Student: The target is the GpW protein from Alphaproteobacteria: MASVTEMQQRLEALLEARDSGALTVRHGDKSVTYRSDSEMAAAIASLEDRISAAQGLRPSRIIYPRTSKGY

The starting minibinder is: MSLEEIFEEIDKLLDEIIEYNKKYGFKSADDAHKYLSGLLEDHKERYISKVDSPDMREQIAEKFRYNFGDVLWEIQSEMQ

The two are predicted to dock like this:
Amino acid sequence: MASVTEMQQRLEALLEARDSGALTVRHGDKSVTYRSDSEMAAAIASLEDRISAAQGLRPSRIIYPRTSKGY
Amino acid sequence: MSLEEIFEEIDKLLDEIIEYNKKYGFKSADDAHKYLSGLLEDHKERYISKVDSPDMREQIAEKFRYNFGDVLWEIQSEMQ
């Protein structure tokens, strides 16, 4: 389970990679490879919703990011 | 079975997939992507077959598509 801080750092790395046109996201000594901008966009949207839900800013009813409660 | 119950099962399934595959020795990011995309597609089809509503089927498909990036991240980041 990722902390809110880790999720925010992951989101920043995804956004930076996407802004540069890259499909490999590097964060620290780790890297994750996506196969399309569409995959990255879906990952970004899911991560934004997970962060918002963890901070209590909005419910995640239509977009169902994975949570410990089964959402 | 309600959509909410199906989504709760999917969340549990995705957590289990992540935990089991963190320790699997994938040889490359491409191997991990190929295996995980196929695995999630198989499970998606299994859940879709349990419902008749086109709306519910689409929402199940979106649930898997939406969460795939996080599954990739959790597993590929552990391959280091």
């Amino acid at each position: 389970m990722a902390s809110v801080t880790e999720m925010q750092q992951r989101l920043e790395a995804l956004l930076e990679a996407r802004d540069s046109g890259a499909l490999t996201v590097r964060h620290g000594d780790k890297s994750v490879t996506y196969r399309s901008d569409s995959e990255m966009a879906a990952a970004i949207a899911s991560l934004e919703d997970r962060i918002s839900a963890a901070q209590g800013l909005r419910p995640s009813r239509i977009i169902y990011p994975r949570t410990s409660k089964g959402y | 079975m309600s959509l909410e119950e199906i989504f709760e099962e999917i969340d549990k399934l995705l957590d289990e997939i992540i935990e089991y595959n963190k320790k699997y020795g994938f040889k490359s990011a491409d191997d991990a992507h190929k295996y995980l995309s196929g695995l999630l597609e198989d499970h998606k089809e299994r859940y879709i077959s349990k419902v008749d509503s086109p709306d519910m089927r689409e929402q199940i498909a979106e649930k898997f598509r939406y969460n795939f990036g996080d599954v990739l991240w959790e597993i590929q980041s552990e391959m280091q």

Every structure and binding outcome here is computed, and none is measured. What does the first trial, Asp70Leu, do?

Tutor: The starting binder has no reliable pose, so Asp70, in its third helix, has no contacts to assign. The mutant is predicted to bind more tightly and becomes the parent sequence. Leu70 rests against target Ser46, Leu47 and Arg50, a helical patch that probably suits a nonpolar side chain better than a carboxylate, which is costly to remove from water.

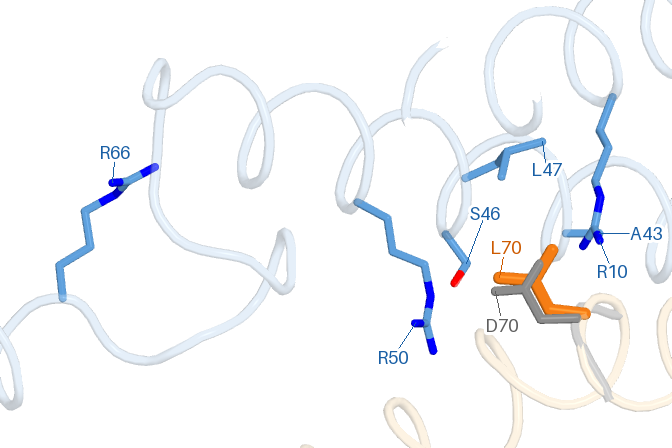
Asp70Leu near target Ser46, Leu47 and Arg50, with the old side chain gray, the new one orange and target residues blue. Here and below, any dashes link polar atoms that lie close in one sampled model; only those that persist from model to model count as bonds in the text.

Student: What about Leu3Phe/Phe68Tyr?

Tutor: Binder Leu3, in helix 1, has no consistent target contact, while Phe68, in helix 3, lies against target Glu39. The calculation disfavors the pair, and it is dropped. The variant cannot be placed reliably. The added hydroxyl at position 68 may fit poorly, but neither mutation is tested alone.

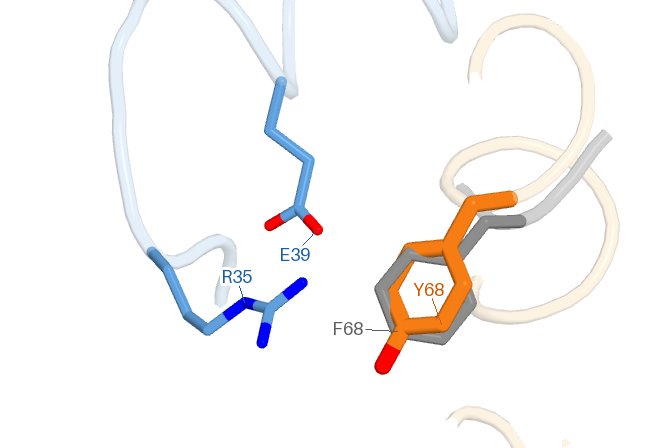
Phe68Tyr with target Arg35 and Glu39.

Student: How does Leu3Ile/Lys63Arg fare?

Tutor: Binder Leu3 has no regular partner, and Lys63, in helix 3, sits near the similarly charged target Arg61. This variant is predicted to bind more weakly, so the parent sequence stays. Neither new residue holds a target contact, although binder Tyr66 gains packing against target Ser46. These contacts do not explain the decline.

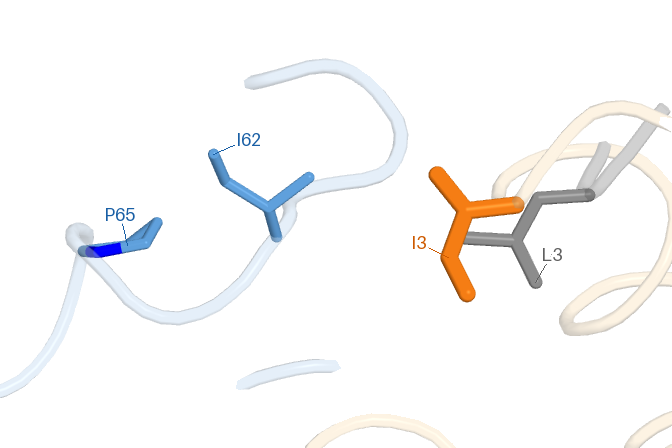
Leu3Ile with target Ile62 and Pro65.

Student: And Ala29Tyr/Gln76Asn?

Tutor: Binder Ala29, in helix 2, grazes target Thr33. Gln76, in helix 3, leans on target Val32 and hydrogen-bonds to the backbone of Thr33. The pair is strongly disfavored by the calculation and discarded. No dependable pose remains. Tyrosine may be too bulky, or asparagine too short to reach that target strand.

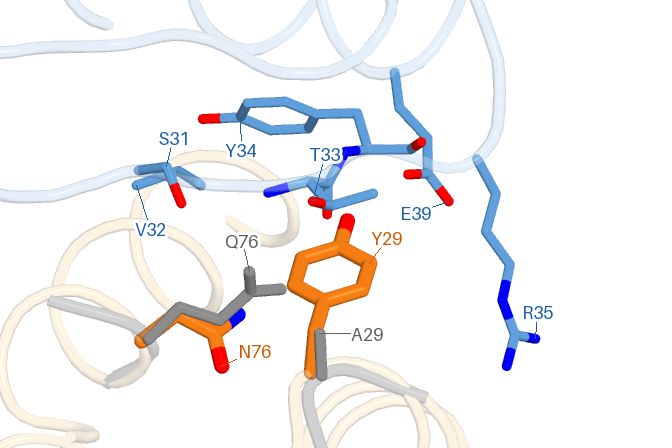
Gln76Asn and Ala29Tyr, overlaid on the parent sequence's pose, with target Val32, Thr33 and Tyr34.

Student: What happens with Lys34Asp/Glu62Met?

Tutor: Binder Lys34, in helix 2, just brushes target Arg35, and Glu62, in helix 3, has no steady partner. The variant is predicted to bind more tightly, and both mutations carry forward. Asp34 forms a salt bridge with target Arg35, and Met62 settles against target Tyr64. Binder Gln59 also gains packing and a backbone hydrogen bond with that tyrosine, while Glu58 meets target Arg66. Charge pairing and nonpolar contact could both contribute.

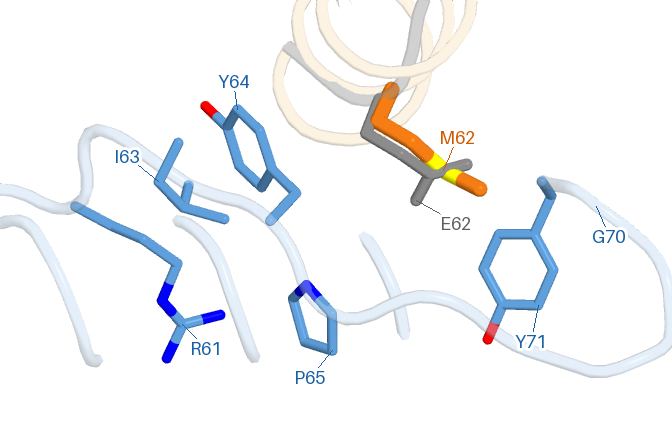
Glu62Met with target Ile63, Tyr64 and Pro65.

Student: What does Leu72Arg do?

Tutor: Binder Leu72, in helix 3, sits against target Tyr34. The mutant is predicted to bind much more weakly and is set aside. Arg72 touches target Val32 and Tyr34 and forms a salt bridge with Glu39, but also approaches the positive Arg35. Binder Asp30 loses its bonds to target Arg35, and binder His33 its hydrogen bond to target Glu39. The new charge seems to disrupt an existing polar network.

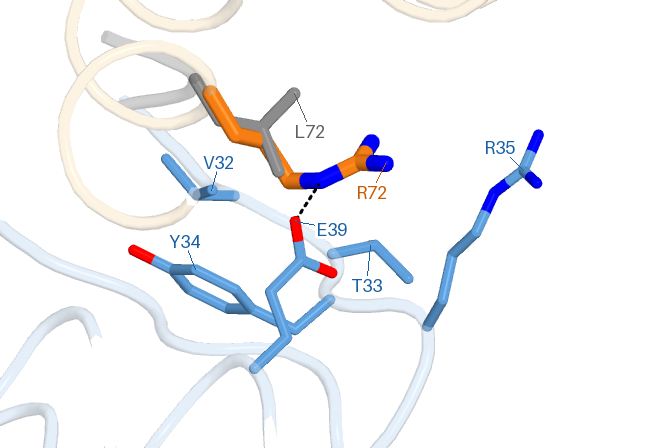
Leu72Arg with target Val32, Tyr34, Arg35 and Glu39.

Student: How about Asn67Asp/Ser77Val?

Tutor: Both lie in binder helix 3. Asn67 hydrogen-bonds to target Ser46 and Arg50, and the backbone of Ser77 to target Lys30. The calculation favors this pair, which joins the parent sequence. Asp67 keeps the Ser46 bond and makes a salt bridge with Arg50, while Val77 keeps the backbone bond and adds packing against Lys30. Binder Asp11 also pairs with target Arg50, and binder Leu70 reaches target Ala43. Together these gains apparently outweigh binder Lys63 now sitting near the positive Arg50.

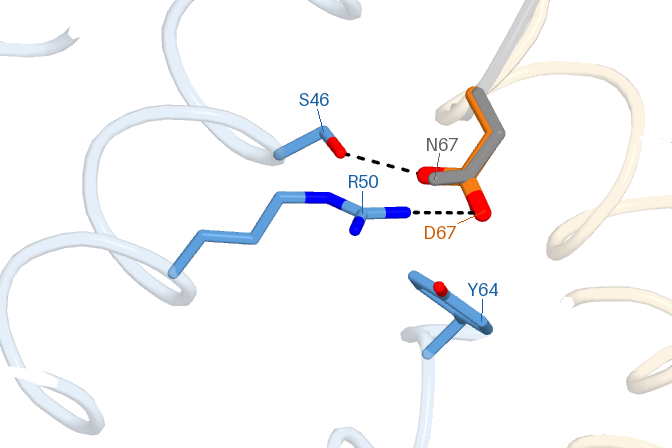
Asn67Asp with target Ser46, Arg50 and Tyr64.

Student: What comes of Asp31Glu/Ile75Val?

Tutor: Neither binder Asp31, in helix 2, nor Ile75, in helix 3, consistently touches the target. The variant is predicted to bind more weakly and is not kept. The replacements make no steady contacts either, but binder Phe68 and Leu70 lose their packing against target Glu39 and Ala43, respectively. The effect may be indirect, through how the binder's helices sit together.

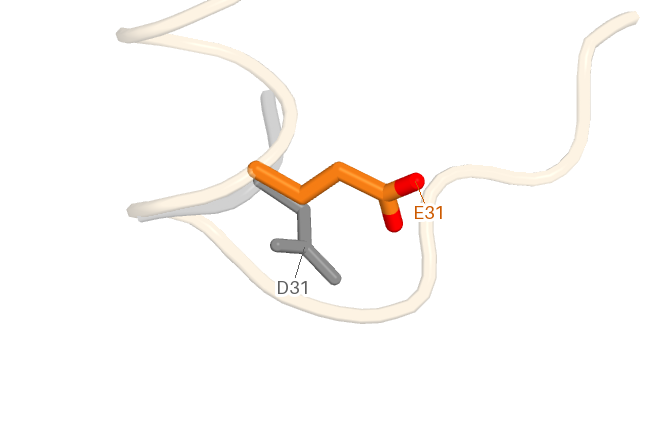
Asp31Glu, with no target residue close enough to draw.

Student: And Leu72Glu?

Tutor: Binder Leu72 still rests on target Tyr34. The calculation disfavors the mutation, so leucine stays. Glu72 also touches Tyr34, but binder Asp30 and His33 lose bonds to target Arg35. Binder helix 1 gains some packing, though its Asp11 nears the like-charged target Asp49. With both charges disfavored, position 72 appears to prefer a nonpolar side chain.

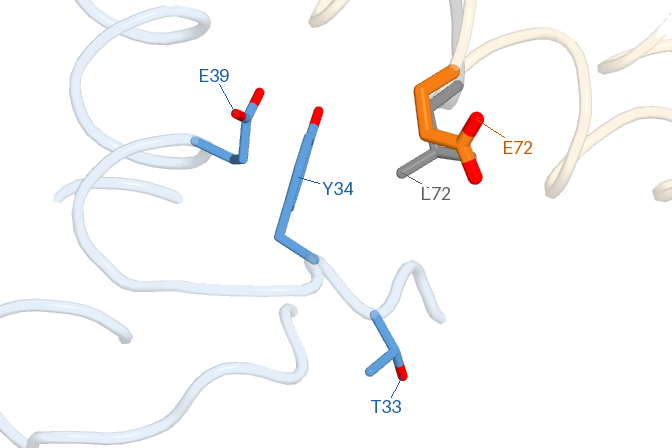
Leu72Glu with target Thr33, Tyr34 and Glu39.

Student: What does Lys12Arg/Glu74Asp change?

Tutor: Binder Lys12, in helix 1, has no lasting target contact, and Glu74, in helix 3, forms a salt bridge with target Arg10. Predicted binding is about the same, and the parent sequence stands. Arg12 remains unengaged and Asp74 preserves the bridge, suggesting that either acid serves. Binder Phe68 loses contact with target Glu39 at no evident cost.

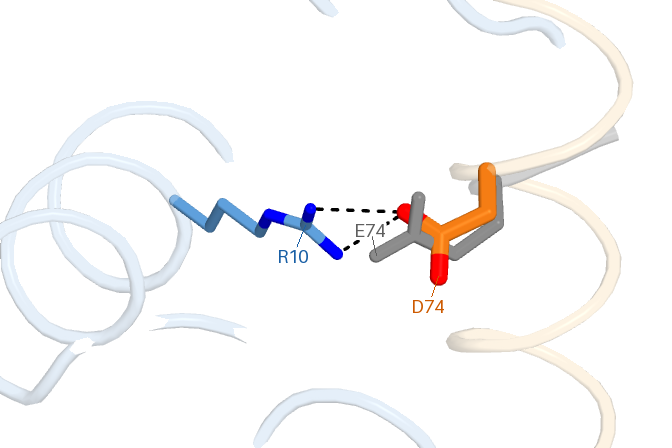
Glu74Asp with target Arg10.

Student: How does Ala29Leu fare?

Tutor: Binder Ala29 only skims target Thr33. The mutant is predicted to bind more weakly and is dropped. Leu29 makes similarly slight contact. Binder Gln76 gains packing against Thr33, but Asp30, Phe68 and Leu70 lose contacts with target Arg35, Glu39 and Ala43, respectively. Extra bulk here may nudge the binder out of position, which would also fit the tyrosine variant.

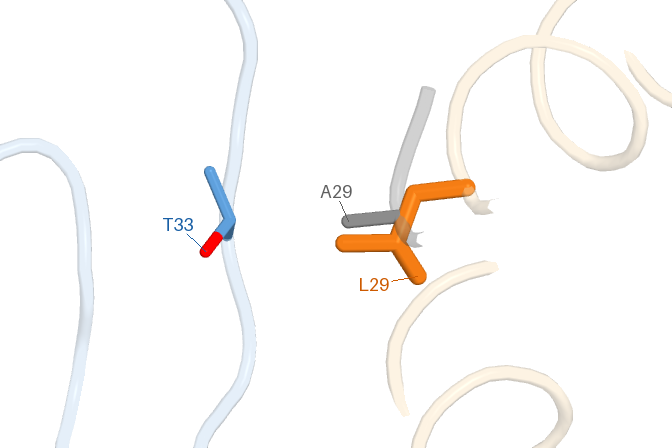
Ala29Leu with target Thr33.

Student: What about Asp55Pro?

Tutor: Asp55, early in binder helix 3, makes a salt bridge with target Arg66. The calculation shows no clear preference, so aspartate stays. Pro55 has no steady partner, and binder Arg65 and Phe68 lose contacts with target Ser38 and Glu39. The salt bridge seems dispensable.

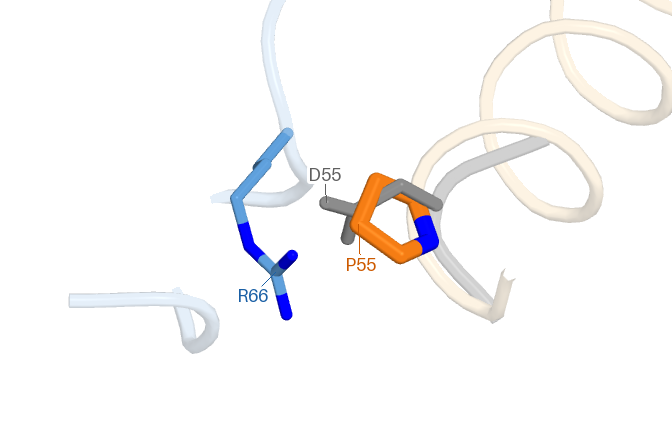
Asp55Pro with target Arg66.

Student: And Glu4Tyr/Glu16Arg?

Tutor: Neither glutamate, both in binder helix 1, regularly contacts the target. Predicted binding is essentially unchanged, and the pair is not adopted. Tyr4 lies against target Arg61 and hydrogen-bonds to it through its own backbone, while Arg16 finds no partner. An added contact evidently need not improve the prediction.

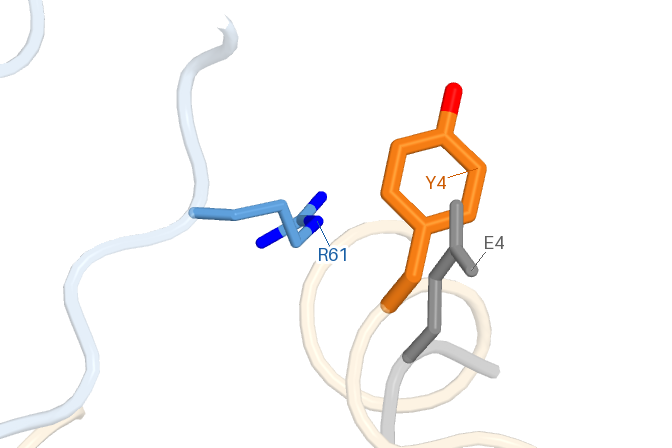
Glu4Tyr with target Arg61.

Student: What happens with Phe7Leu/Arg65Met?

Tutor: Binder Phe7, in helix 1, leans on target Tyr64, and Arg65, in helix 3, hydrogen-bonds to target Ser38. The pair is disfavored by the calculation and left behind. Leu7 touches target Ile62 instead, and Met65 scarcely reaches target Ala42. Binder Gln59 and Phe68 lose packing against target Tyr64 and Glu39. Poorer coverage of Tyr64 is a plausible cause, though the mutations are not separated.

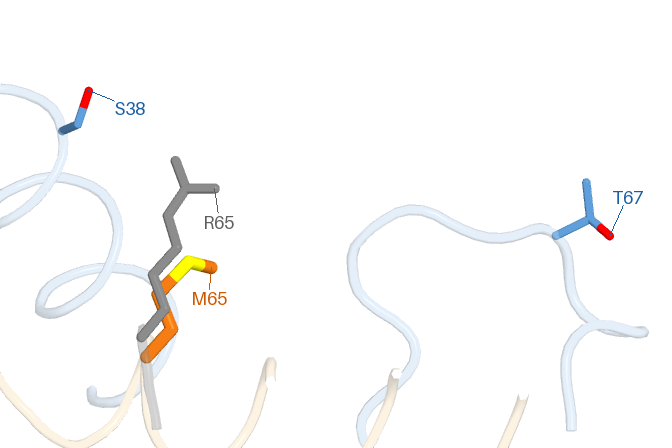
Arg65Met with target Ser38 and Thr67.

Student: How about Leu40Phe/Arg65Phe?

Tutor: Binder Leu40, in helix 2, has no stable target contact, and Arg65 has its bond to target Ser38. This variant is predicted to bind about as tightly as the parent sequence, which is retained. Phe40 stays unengaged, Phe65 rests on target Ala42, and binder Phe7 gains contact with target Arg61. The Ser38 bond appears replaceable, perhaps because new packing compensates.

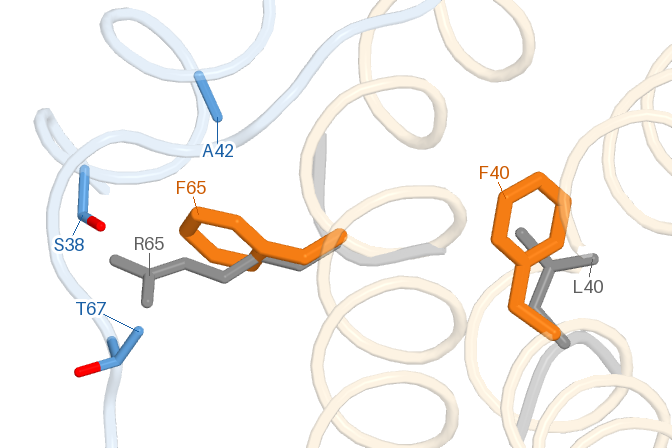
Arg65Phe and Leu40Phe with target Ser38, Ala42 and Thr67.

Student: What does Leu70Asp/Gln76Ser do?

Tutor: Binder Leu70 nestles among target Ala43, Ser46, Leu47 and Arg50, while Gln76 holds target Val32 and the Thr33 backbone. The variant is predicted to bind far more weakly and is rejected. Asp70 trades that packing for a salt bridge with Arg50, and Ser76 touches Val32 without the backbone bond. Binder Asp11 and Trp73 lose target Arg50 and Leu14, respectively. Given the first trial, losing the leucine probably matters, though serine may add to the damage.

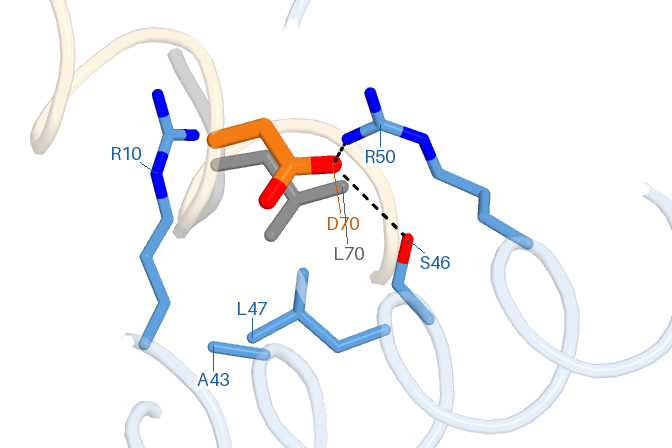
Leu70Asp with target Ala43, Ser46, Leu47 and Arg50.

Student: And Asp55Ala/Gln76Met?

Tutor: Binder Asp55 pairs with target Arg66, and Gln76 engages target Val32 and Thr33. The calculation disfavors the combination, so neither is kept. Ala55 only grazes Arg66. Met76 lies against both strand residues but lacks the hydrogen bond, and binder Leu70 loses target Ala43. Since proline is tolerated at 55, the missing glutamine is the likelier cause.

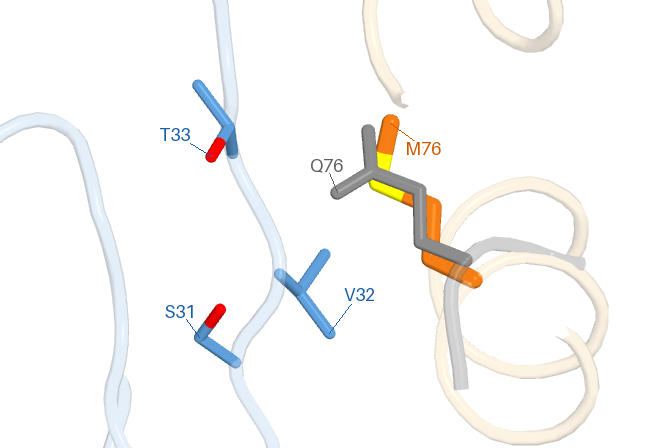
Gln76Met with target Ser31, Val32 and Thr33.

Student: What comes of Asp67Tyr?

Tutor: Binder Asp67 hydrogen-bonds to target Ser46 and pairs with Arg50. The mutant is predicted to bind more weakly, so aspartate remains. Tyr67 packs against both and hydrogen-bonds to target Asp49, but its position loses the salt bridge, as do binder Asp11 and Asp55. A compact acid seems better suited to target Arg50 than a large neutral ring.

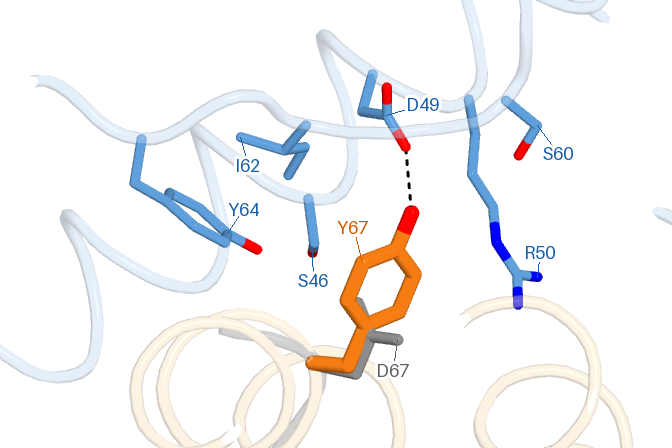
Asp67Tyr with target Ser46, Asp49 and Arg50.

Student: How does Lys63Leu/Glu74Leu fare?

Tutor: Binder Lys63 lies against target Tyr64, near the like-charged Arg50, and Glu74 pairs with target Arg10. The calculation strongly disfavors this variant, and it is dropped. The pose shifts, with Leu63 meeting target Ile62 and Leu74 only brushing target Arg10, Lys69 and Tyr71. The salt bridges to target Arg10 and Arg66 disappear, along with binder Asp11's bridge to Arg50. One or both charged residues may help align the binder.

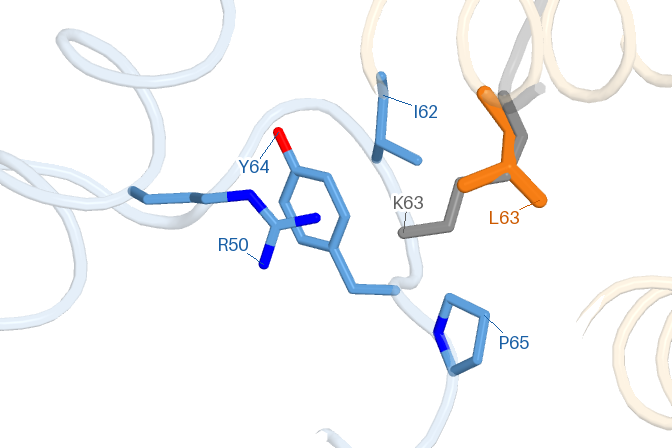
Lys63Leu with target Arg50, Ile62 and Tyr64.

Student: Which design is best overall?

Tutor: The one carrying Lys34Asp/Glu62Met/Asn67Asp/Asp70Leu/Ser77Val. It is predicted to bind far more tightly than the start, with a confidently modelled interface. Its sequence is: MSLEEIFEEIDKLLDEIIEYNKKYGFKSADDAHDYLSGLLEDHKERYISKVDSPDMREQIAMKFRYDFGLVLWEIQVEMQ

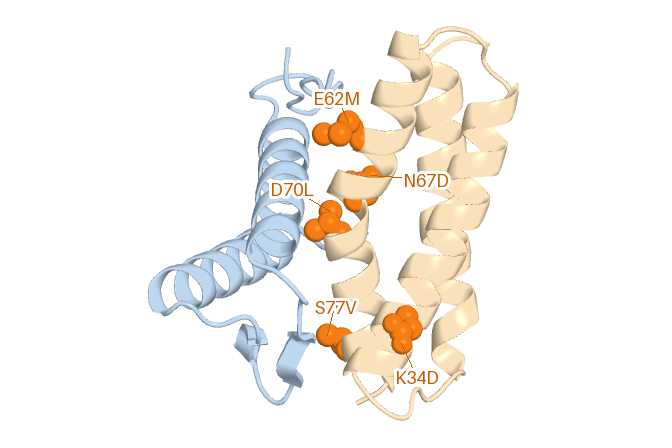
The final complex, with the target pale blue, the binder pale orange and side chains that differ from the start as orange spheres.

Student: So what does this target want from a binder?

Tutor: The predictions favor nonpolar packing along binder helix 3. Single mutations support leucine at 70, against the target helix around Leu47, and at 72, against target Tyr34. Binder Trp73 and Tyr66 also pack broadly, although no trial tests them. Binder Phe7, Gln59 and Met62 gather around target Tyr64, and Val77 rests on target Lys30.

Around that packing, they favor acids facing the target's arginines: binder positions 30 and 34 at Arg35, 11 and 67 at Arg50, and 74 at Arg10. Glutamine at binder position 76 appears useful for reaching the target's Thr33 backbone. Several of these preferences rest on paired mutations or contacts alone, so they are less certain.

In the binder, the predictions argue against aspartate at 70, either charge at 72, extra bulk at 29, tyrosine at 67, and leucines at 63 and 74 together. They also disfavor new contacts that come at the expense of the polar networks around target Arg35 and Arg50.